# Recognition of an Elusimicrobiota nucleotidyltransferase by an antibody Fv

The target was a nucleotidyltransferase from unclassified Elusimicrobiota, possibly a single domain of it: MDRLKIRLEESKKACKTFLDALNVKDPTTLERDGTIQRFEYTFETVWKTVQLYLTEVESLPANSPKGVFRALGESGILSASETIQALAMADDRNRTVHTYIEAVAAQIYSQLKEYSVLLSEIIRRISKKSSKV

The starting Fv, numbered sequentially along each chain, was: VH: EVQLQESGPSLVKPSQTLSLTCSVTGDSVSDGEWSWIRKFPGNKLEYMGYITEFGIATYHPSLKSRISITRDTSKNQYYLQLNSVTTEDTATYYCASNEKFVWGAGTTVTVSS VL: DIVLTQSPATLSVTPGDSVSLSCRASQSVERYLHWYQQKSHESPRLLIKYASKLASGIPSRFSGSGSGTDFTLSINSVETEDFGMYFCQQDDKDPDTFGGGTKLEIK

Here is the predicted structure of the unmutated complex.
């Protein structure tokens, strides 16, 4: 429980820094690449926090990013459409190893606002569920 | 400990934009969730929307086309903007902390010619 | 939207009576149901959070029970300061919704 609270706070900070990067207007390629790096870190932080939540609060093991997002969908924390979006986000997270390719970087960047909202909502919802016990 | 205070006009003409400010003390608008709620004549309450600690706002579906909730963390304030008001928007408007369950004193706004 | 139906709309009692106020949800809200009191010209005051948790500073004559769809606010031995409006609120599902209220008035 204390460990989960610490991880939730780390996830909130990551989400806030990611959102801040997305507020930069007309980003340079350096700023865009930095924003993609914040997506990578935020994604990793969030899915690991969800994994801990599922273990400690729901008693449900899940061993992958897609596994935790499917479990959130099954529990009703994510809607069906939000679950599909989260799975697509996981695919784009895997594609970030190819962002040295301009077209890949631009395409991933175009999705990041939508993903930042989803990641923030996941943390908000599980934080709310965790505080009620 | 946390206190909220609404401020803004008491009279707004139809078709204009209603703008209200919530000033927060004893807590930071950067943390938690902050909402706008209104009470109509006849004691019906409507939850209008909220802004999260991430700066992301969610709105009641019936208001989504004309409402905006924003914040200024440097002033520790958040704001309601309601466009194209009609006499049916006459109400007492409250700001509130979702997590602390604390409401402001309320401000009565009349929409009239 | 989750509809919260409060009953009765008005409850007339003498100080010292014990009363129960009902809030029924159109679908389950688990325990995410809160009770407020609002007196004339005042903002709502939280009485009960999460169905049954008494808010800080609220007298123990107030209590809440229920889960899912059926919730009750109980006032044991009503005092003169208790007259006013009582609202339930759910925050389980967006948008948050409120009941229509119960007016507690002196007989």
């Amino acid at each position: 429980m204390d460990r989960l609270k610490i991880r939730l706070e780390e996830s909130k900070k990551a989400c806030k820094t990611f959102l801040d990067a997305l507020n930069v207007k007309d980003p340079t390629t350096l700023e865009r690449d930095g924003t993609i790096q914040r997506f990578e870190y935020t994604f990793e932080t969030v899915w690991k926090t969800v994994q801990l939540y599922l273990t400690e609060v729901e008693s449900l093991p899940a061993n992958s990013p897609k596994g935790v997002f499917r479990a959130l969908g099954e529990s009703g924390i994510l809607s069906a459409s939000e679950t599909i979006q989260a799975l697509a986000m996981a695919d784009d997270r895997n594609r970030t190893v190819h962002t040295y390719i301009e077209a890949v970087a631009a395409q991933i960047y175009s999705q990041l606002k939508e993903y930042s909202v989803l990641l923030s909502e996941i943390i908000r919802r599980i934080s709310k569920k965790s505080s009620k016990v | 400990e946390v206190q909220l205070q609404e401020s803004g006009p008491s009279l707004v003409k139809p078709s204009q934009t209603l703008s209200l400010t919530c000033s927060v003390t004893g807590d930071s608008v950067s943390d938690g969730e902050w909402s706008w709620i209104r009470k109509f004549p006849g004691n019906k309450l409507e939850y209008m929307g909220y802004i999260t600690e991430f700066g992301i706002a969610t709105y009641h579906p019936s208001l989504k086309s004309r409402i905006s909730i924003t914040r200024d963390t440097s002033k520790n304030q958040y704001y309601l903007q309601l466009n194209s008001v009609t006499t049916e928007d006459t109400a007492t408007y409250y700001c509130a902390s979702n997590e602390k369950f604390v409401w402001g004193a309320g401000t009565t706004v009349t929409v009239s010619s | 939207d989750i509809v919260l139906t409060q009953s009765p709309a008005t409850l007339s009692v003498t100080p010292g009576d014990s009363v129960s106020l009902s809030c029924r949800a159109s679908q389950s809200v688990e325990r995410y149901l809160h009770w407020y009191q609002q007196k004339s010209h005042e903002s709502p005051r939280l009485l009960i959070k999460y169905a049954s948790k008494l808010a800080s500073g609220i007298p123990s004559r107030f209590s809440g029970s229920g889960s899912g769809t059926d919730f009750t606010l109980s006032i044991n031995s009503v005092e003169t300061e208790d007259f006013g409006m009582y609202f339930c609120q759910q925050d389980d599902k967006d948008p948050d919704t409120f009941g229509g209220g119960t007016k507690l008035e002196i007989k």

All structures and binding effects described here were predicted by computation, and none was measured in a laboratory.

## The tip of CDR-H2

The first candidate combined heavy-chain E53K and F54Y. E53 had formed salt bridges with target K12 and K16, while F54 had nestled among target K12, C15, K16, L19 and S120. The pair was predicted to underperform the starting design by a wide margin. No reliable binding geometry emerged. A lysine facing lysines and a hydroxyl in a snug site were both plausible causes.

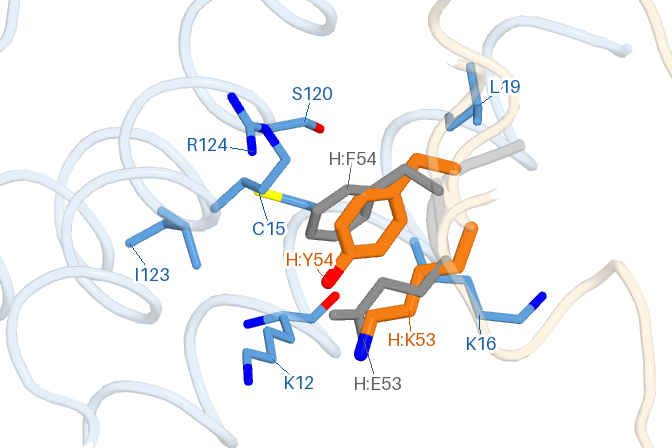
Heavy-chain E53K and F54Y near target K12, C15, K16, L19 and S120, with old side chains gray, new ones orange and target residues blue. These views use one predicted model apiece and draw its polar contacts as dashes; some don't hold up in repeat predictions, and the text doesn't count them.

Heavy-chain F54Y was next paired with light-chain Y32F, at a tyrosine that had rested against target K132. The change was predicted to hurt binding severely. Again the complex could not be placed with confidence, although E53 was intact, so suspicion fell on the shared F54Y.

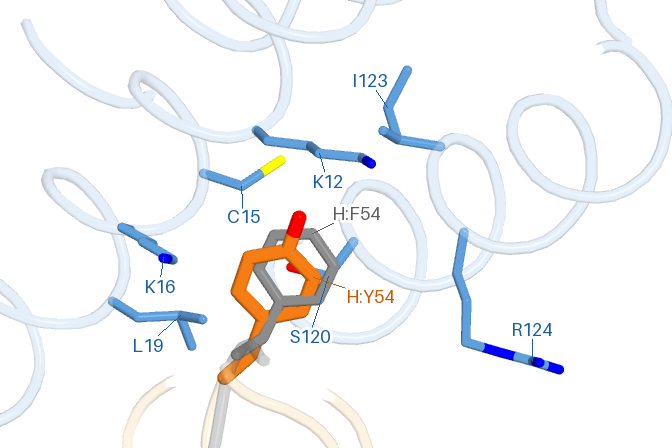
Heavy-chain F54Y among target K12, C15, K16, L19 and S120.

## Light-chain loops and the CDR-H2 hydrophobic patch

Light-chain Y32F then appeared with light-chain D92S, at an aspartate that had formed a salt bridge with target K129. Per the model, the pair probably impaired recognition. F32 lay against target K128, K129 and K132, but S92 only grazed K128. Since the ring remained well engaged, the lost charge pair was the likelier cost.

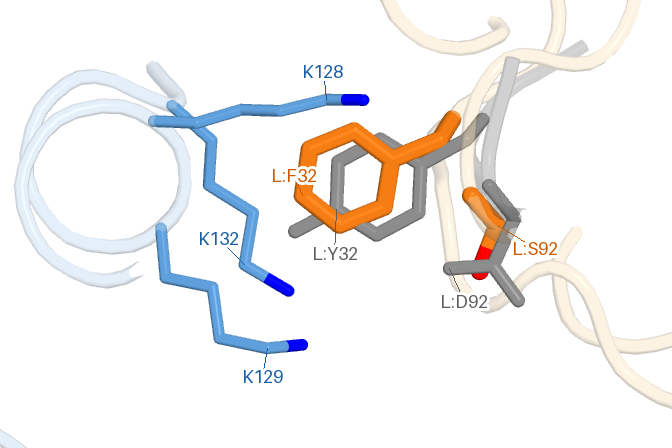
Light-chain Y32F and D92S beside target K128, K129 and K132.

Light-chain Y50D replaced a CDR-L2 tyrosine that had no persistent contact with the target. Set against the current lead, still the starting design, its predicted binding was essentially indistinguishable. D50 reached target K132 without forming a salt bridge, which may explain why the complementary charge earned nothing.

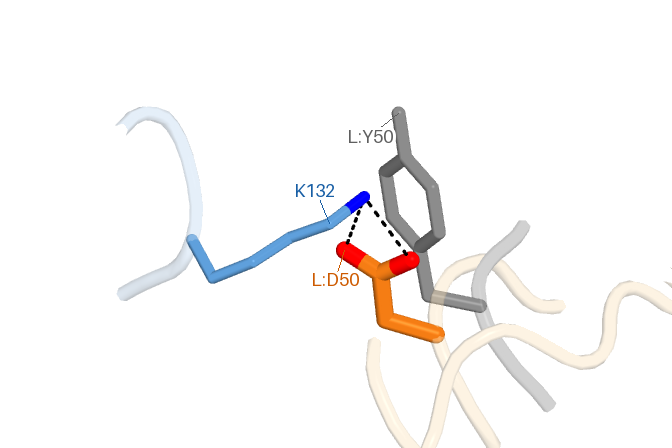
Light-chain Y50D beside target K132.

Heavy-chain I56V shortened a side chain that had leaned on target L19 and V117. The computed verdict was worse. Valine kept both partners, but with one carbon fewer it presumably covered this hydrophobic patch less completely.

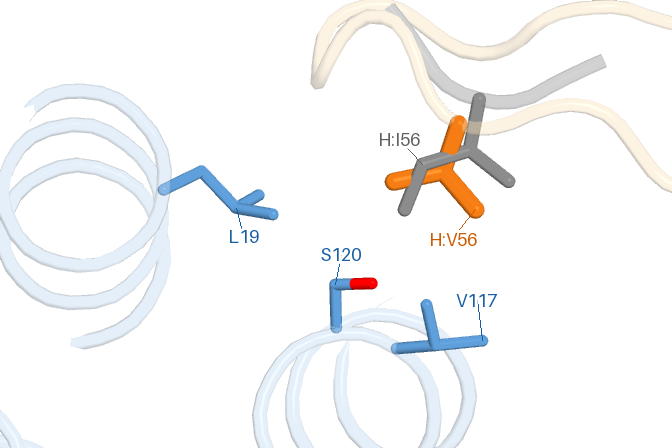
Heavy-chain I56V near target L19, V117 and S120.

Heavy-chain F54W, made alone, enlarged the ring held among target K12, C15, K16, L19 and S120. This candidate was predicted to fall far short of the current lead. It yielded no dependable pose. Together with the tyrosine candidates, this suggested a site with room for a phenyl ring and little more.

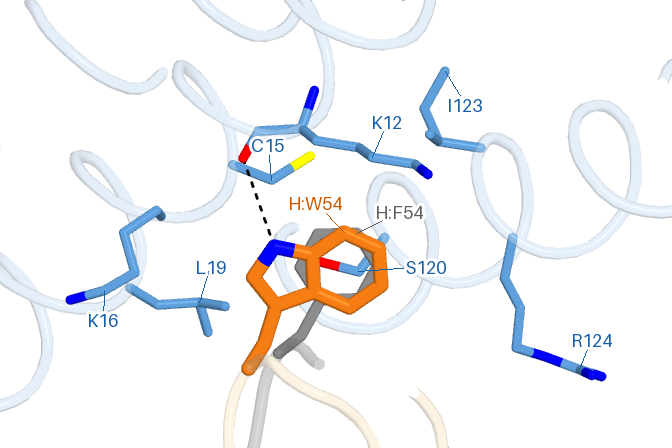
Heavy-chain F54W among target K12, C15, K16, L19 and S120.

Light-chain Y50L and D91S altered the unengaged tyrosine and an aspartate whose backbone had hydrogen-bonded to target K128. The change was predicted to be neutral for binding. L50 and light-chain K53 both met target V133, to no evident benefit. S91 preserved the hydrogen bond, as suited an interaction made by the main chain.

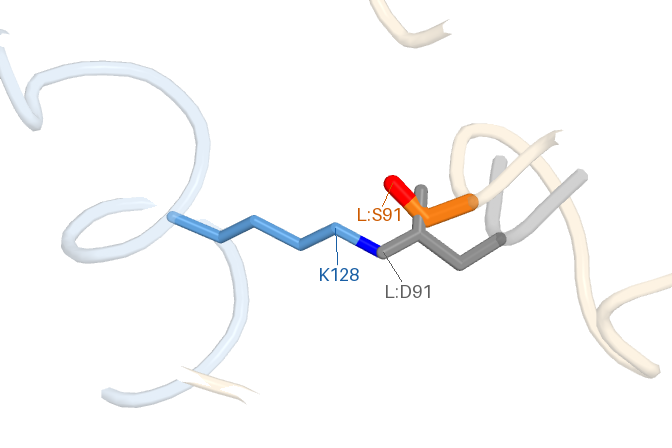
Light-chain D91S beside target K128.

Light-chain Y32F and Y50E together replaced the tyrosine on target K132 and the one without a partner. Per the model, they probably enhanced recognition, and this candidate became the current lead. F32 settled against target K128 and K129, while E50 merely brushed S131. The ring may have suited the lysines' hydrocarbon stems, and the acid their positive surroundings, but neither replacement was tested alone.

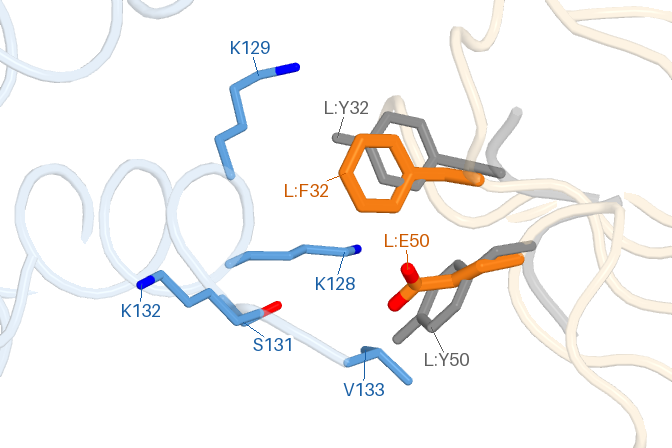
Light-chain Y32F and Y50E near target K128, K129, S131, K132 and V133.

## The surroundings of target R124 and K128

Heavy-chain T52K accompanied heavy-chain F54Y. T52 had lightly touched target E121 and R124, and F54 had occupied its site by C15 and L19. Against the current lead, predicted binding was greatly inferior. As with every F54Y candidate, no credible pose was found, so any effect of placing lysine near R124 was masked.

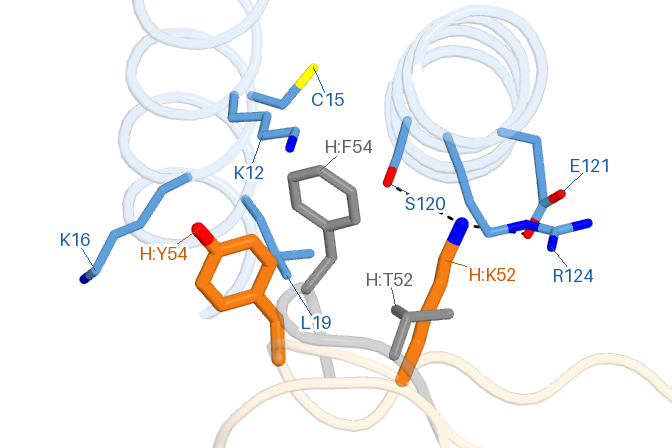
Heavy-chain T52K and F54Y near target K12, C15, K16, L19, E121 and R124.

Light-chain D91N removed the charge from a residue that now held target K128 through packing, a salt bridge and a backbone hydrogen bond. The computed verdict was no real difference. Only the backbone bond survived, implying, as serine had, that this side chain contributed little.

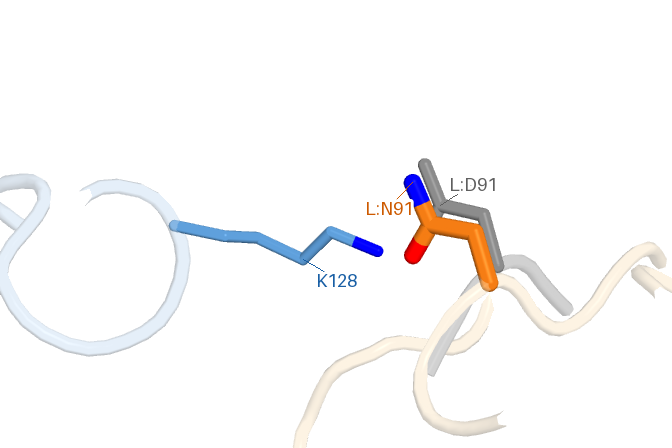
Light-chain D91N beside target K128.

Light-chain D96Y replaced a CDR-L3 aspartate that had made no lasting contact. It was predicted to outperform the current lead and was carried forward. Y96 hydrogen-bonded to target R124. The longer side chain apparently spanned a gap that aspartate, despite its favorable charge, could not.

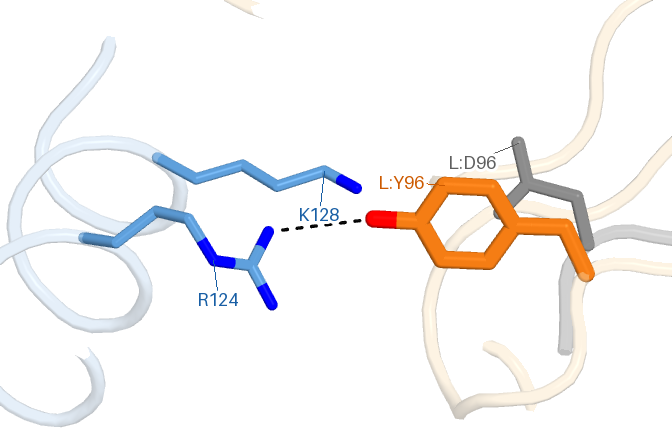
Light-chain D96Y near target R124 and K128.

Heavy-chain G55E was combined with light-chain K53R. G55 had no target partner, whereas K53 had hydrogen-bonded to the backbone of target K132 and lain against V133. The change was predicted to hurt binding. R53 kept the V133 contact but lost the hydrogen bond, and E55 found no partner. Either the lost bond or strain from replacing a loop glycine could have been responsible.

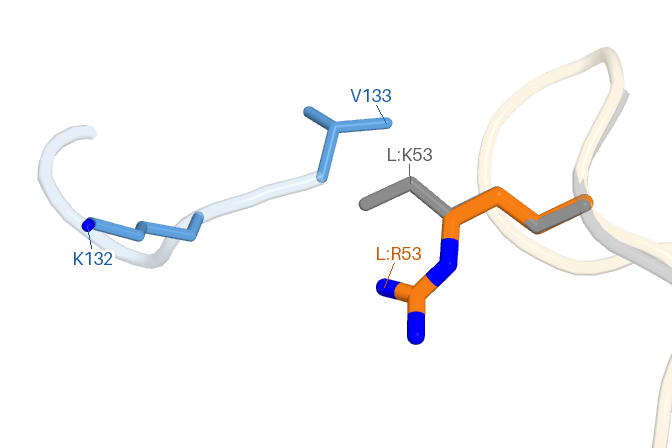
Light-chain K53R beside target K132 and V133.

Heavy-chain T52D and T58H replaced one threonine that rested on target R124 and another with no stable contact. Per the model, the pair probably improved recognition, and both entered the current lead. D52 stayed against R124 but lay near the like-charged target E121, while H58 skimmed both. Heavy-chain E33 and E53 lost packing on R124 and K16, respectively. The contacts did not readily explain the gain.

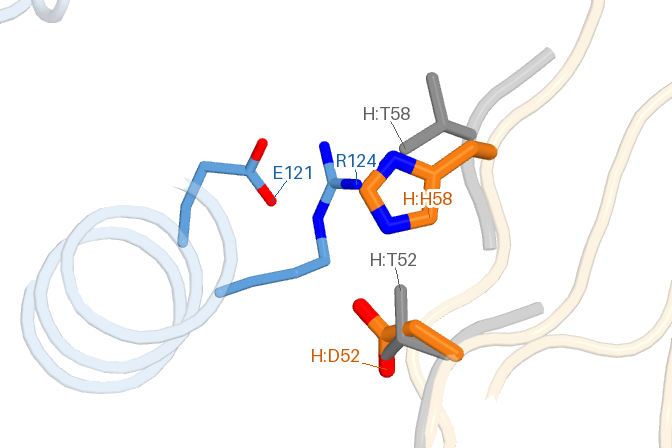
Heavy-chain T52D and T58H near target E121 and R124.

## The lysines at either end of the interface

Heavy-chain S30T came with heavy-chain E53D. S30 had just reached target K16, while E53 had lain against K12 and formed salt bridges with both lysines. Beside the current lead, this variant's predicted binding was inferior. T30 lost contact and D53 bridged only K16, although heavy-chain F54 gained target I123. Aspartate was probably too short to serve both lysines.

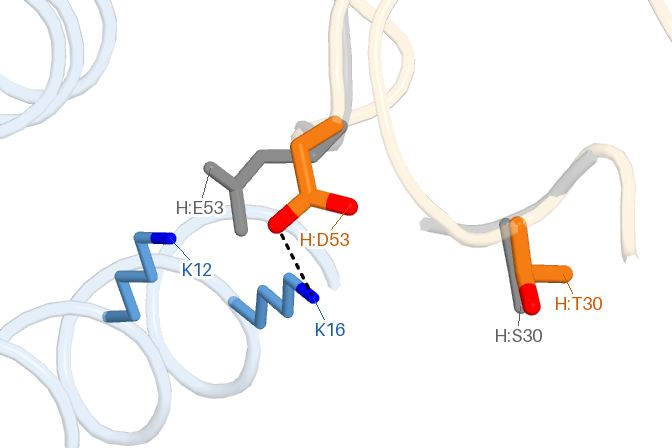
Heavy-chain S30T and E53D near target K12 and K16.

Heavy-chain D52T and light-chain E50Y restored two starting residues. D52 had sat against target R124 near E121, and E50 had no steady partner. The computed verdict was worse. T52 still touched R124, Y50 remained unengaged, and new contacts included a hydrogen bond from heavy-chain H58 to target E121. However, light-chain R31 lost its bond to the target S131 backbone, and light-chain K53 left V133. One or both acids may have helped indirectly, through attraction to this basic surface.

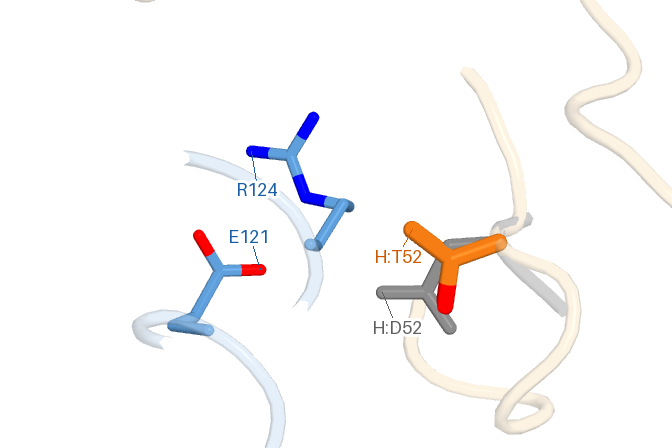
Heavy-chain D52T near target E121 and R124.

Light-chain F32P replaced the ring lying across target K128 and K129. It was predicted to underperform the current lead heavily. P32 made no sustained contact. Light-chain R31 exchanged its S131 backbone bond for packing on target K132, while light-chain K53 lost V133 and D91 lost its K128 salt bridge. Proline probably both removed a packing surface and distorted CDR-L1.

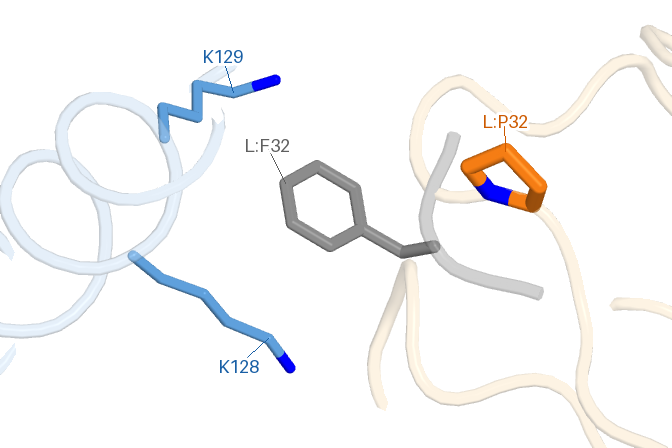
Light-chain F32P beside target K128 and K129.

## The interface as a whole

The best design carried heavy-chain T52D and T58H with light-chain Y32F, Y50E and D96Y. It was predicted to bind far better than the starting Fv, through a confidently modelled interface.

Its sequence was: VH: EVQLQESGPSLVKPSQTLSLTCSVTGDSVSDGEWSWIRKFPGNKLEYMGYIDEFGIAHYHPSLKSRISITRDTSKNQYYLQLNSVTTEDTATYYCASNEKFVWGAGTTVTVSS VL: DIVLTQSPATLSVTPGDSVSLSCRASQSVERFLHWYQQKSHESPRLLIKEASKLASGIPSRFSGSGSGTDFTLSINSVETEDFGMYFCQQDDKDPYTFGGGTKLEIK

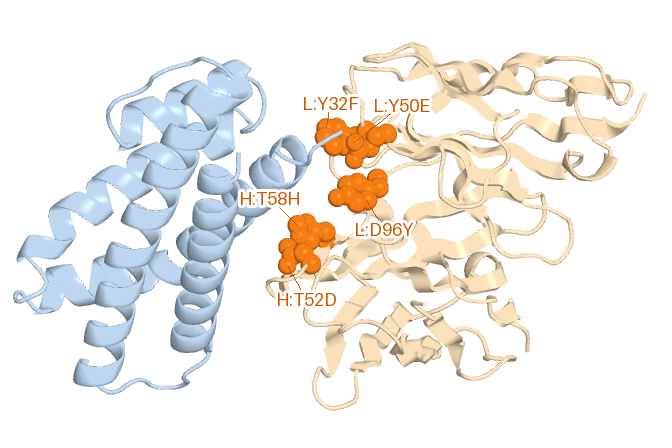
The final complex, with the target pale blue, the binder pale orange and side chains that differ from the start as orange spheres.

On the heavy chain, the predictions favored phenylalanine at 54 in the site by target C15 and L19, isoleucine at 56 against V117, and glutamate at 53 to reach both K12 and K16. Target R124 was held by heavy-chain E33, Y50 and D52, together with light-chain D94 and Y96, whose tyrosine also hydrogen-bonded to K128. Heavy-chain D52 and H58 were favored as a pair.

On the light chain, they favored an aromatic ring at 32 across target K128 and K129, an acid at 92 joining E30 in pairing with K129, and lysine at 53 for the K132 backbone, though the evidence for 92 and 53 came from double replacements. Position 91 tolerated small polar residues, and position 50 accepted several, with glutamate favored alongside F32.

The predictions argued against larger rings at heavy-chain 54, shorter side chains at heavy-chain 53 and 56, and proline at light-chain 32. Overall, they favored closely fitted hydrophobic groups surrounded by acids and hydroxyls long enough to reach the target's lysines and arginine.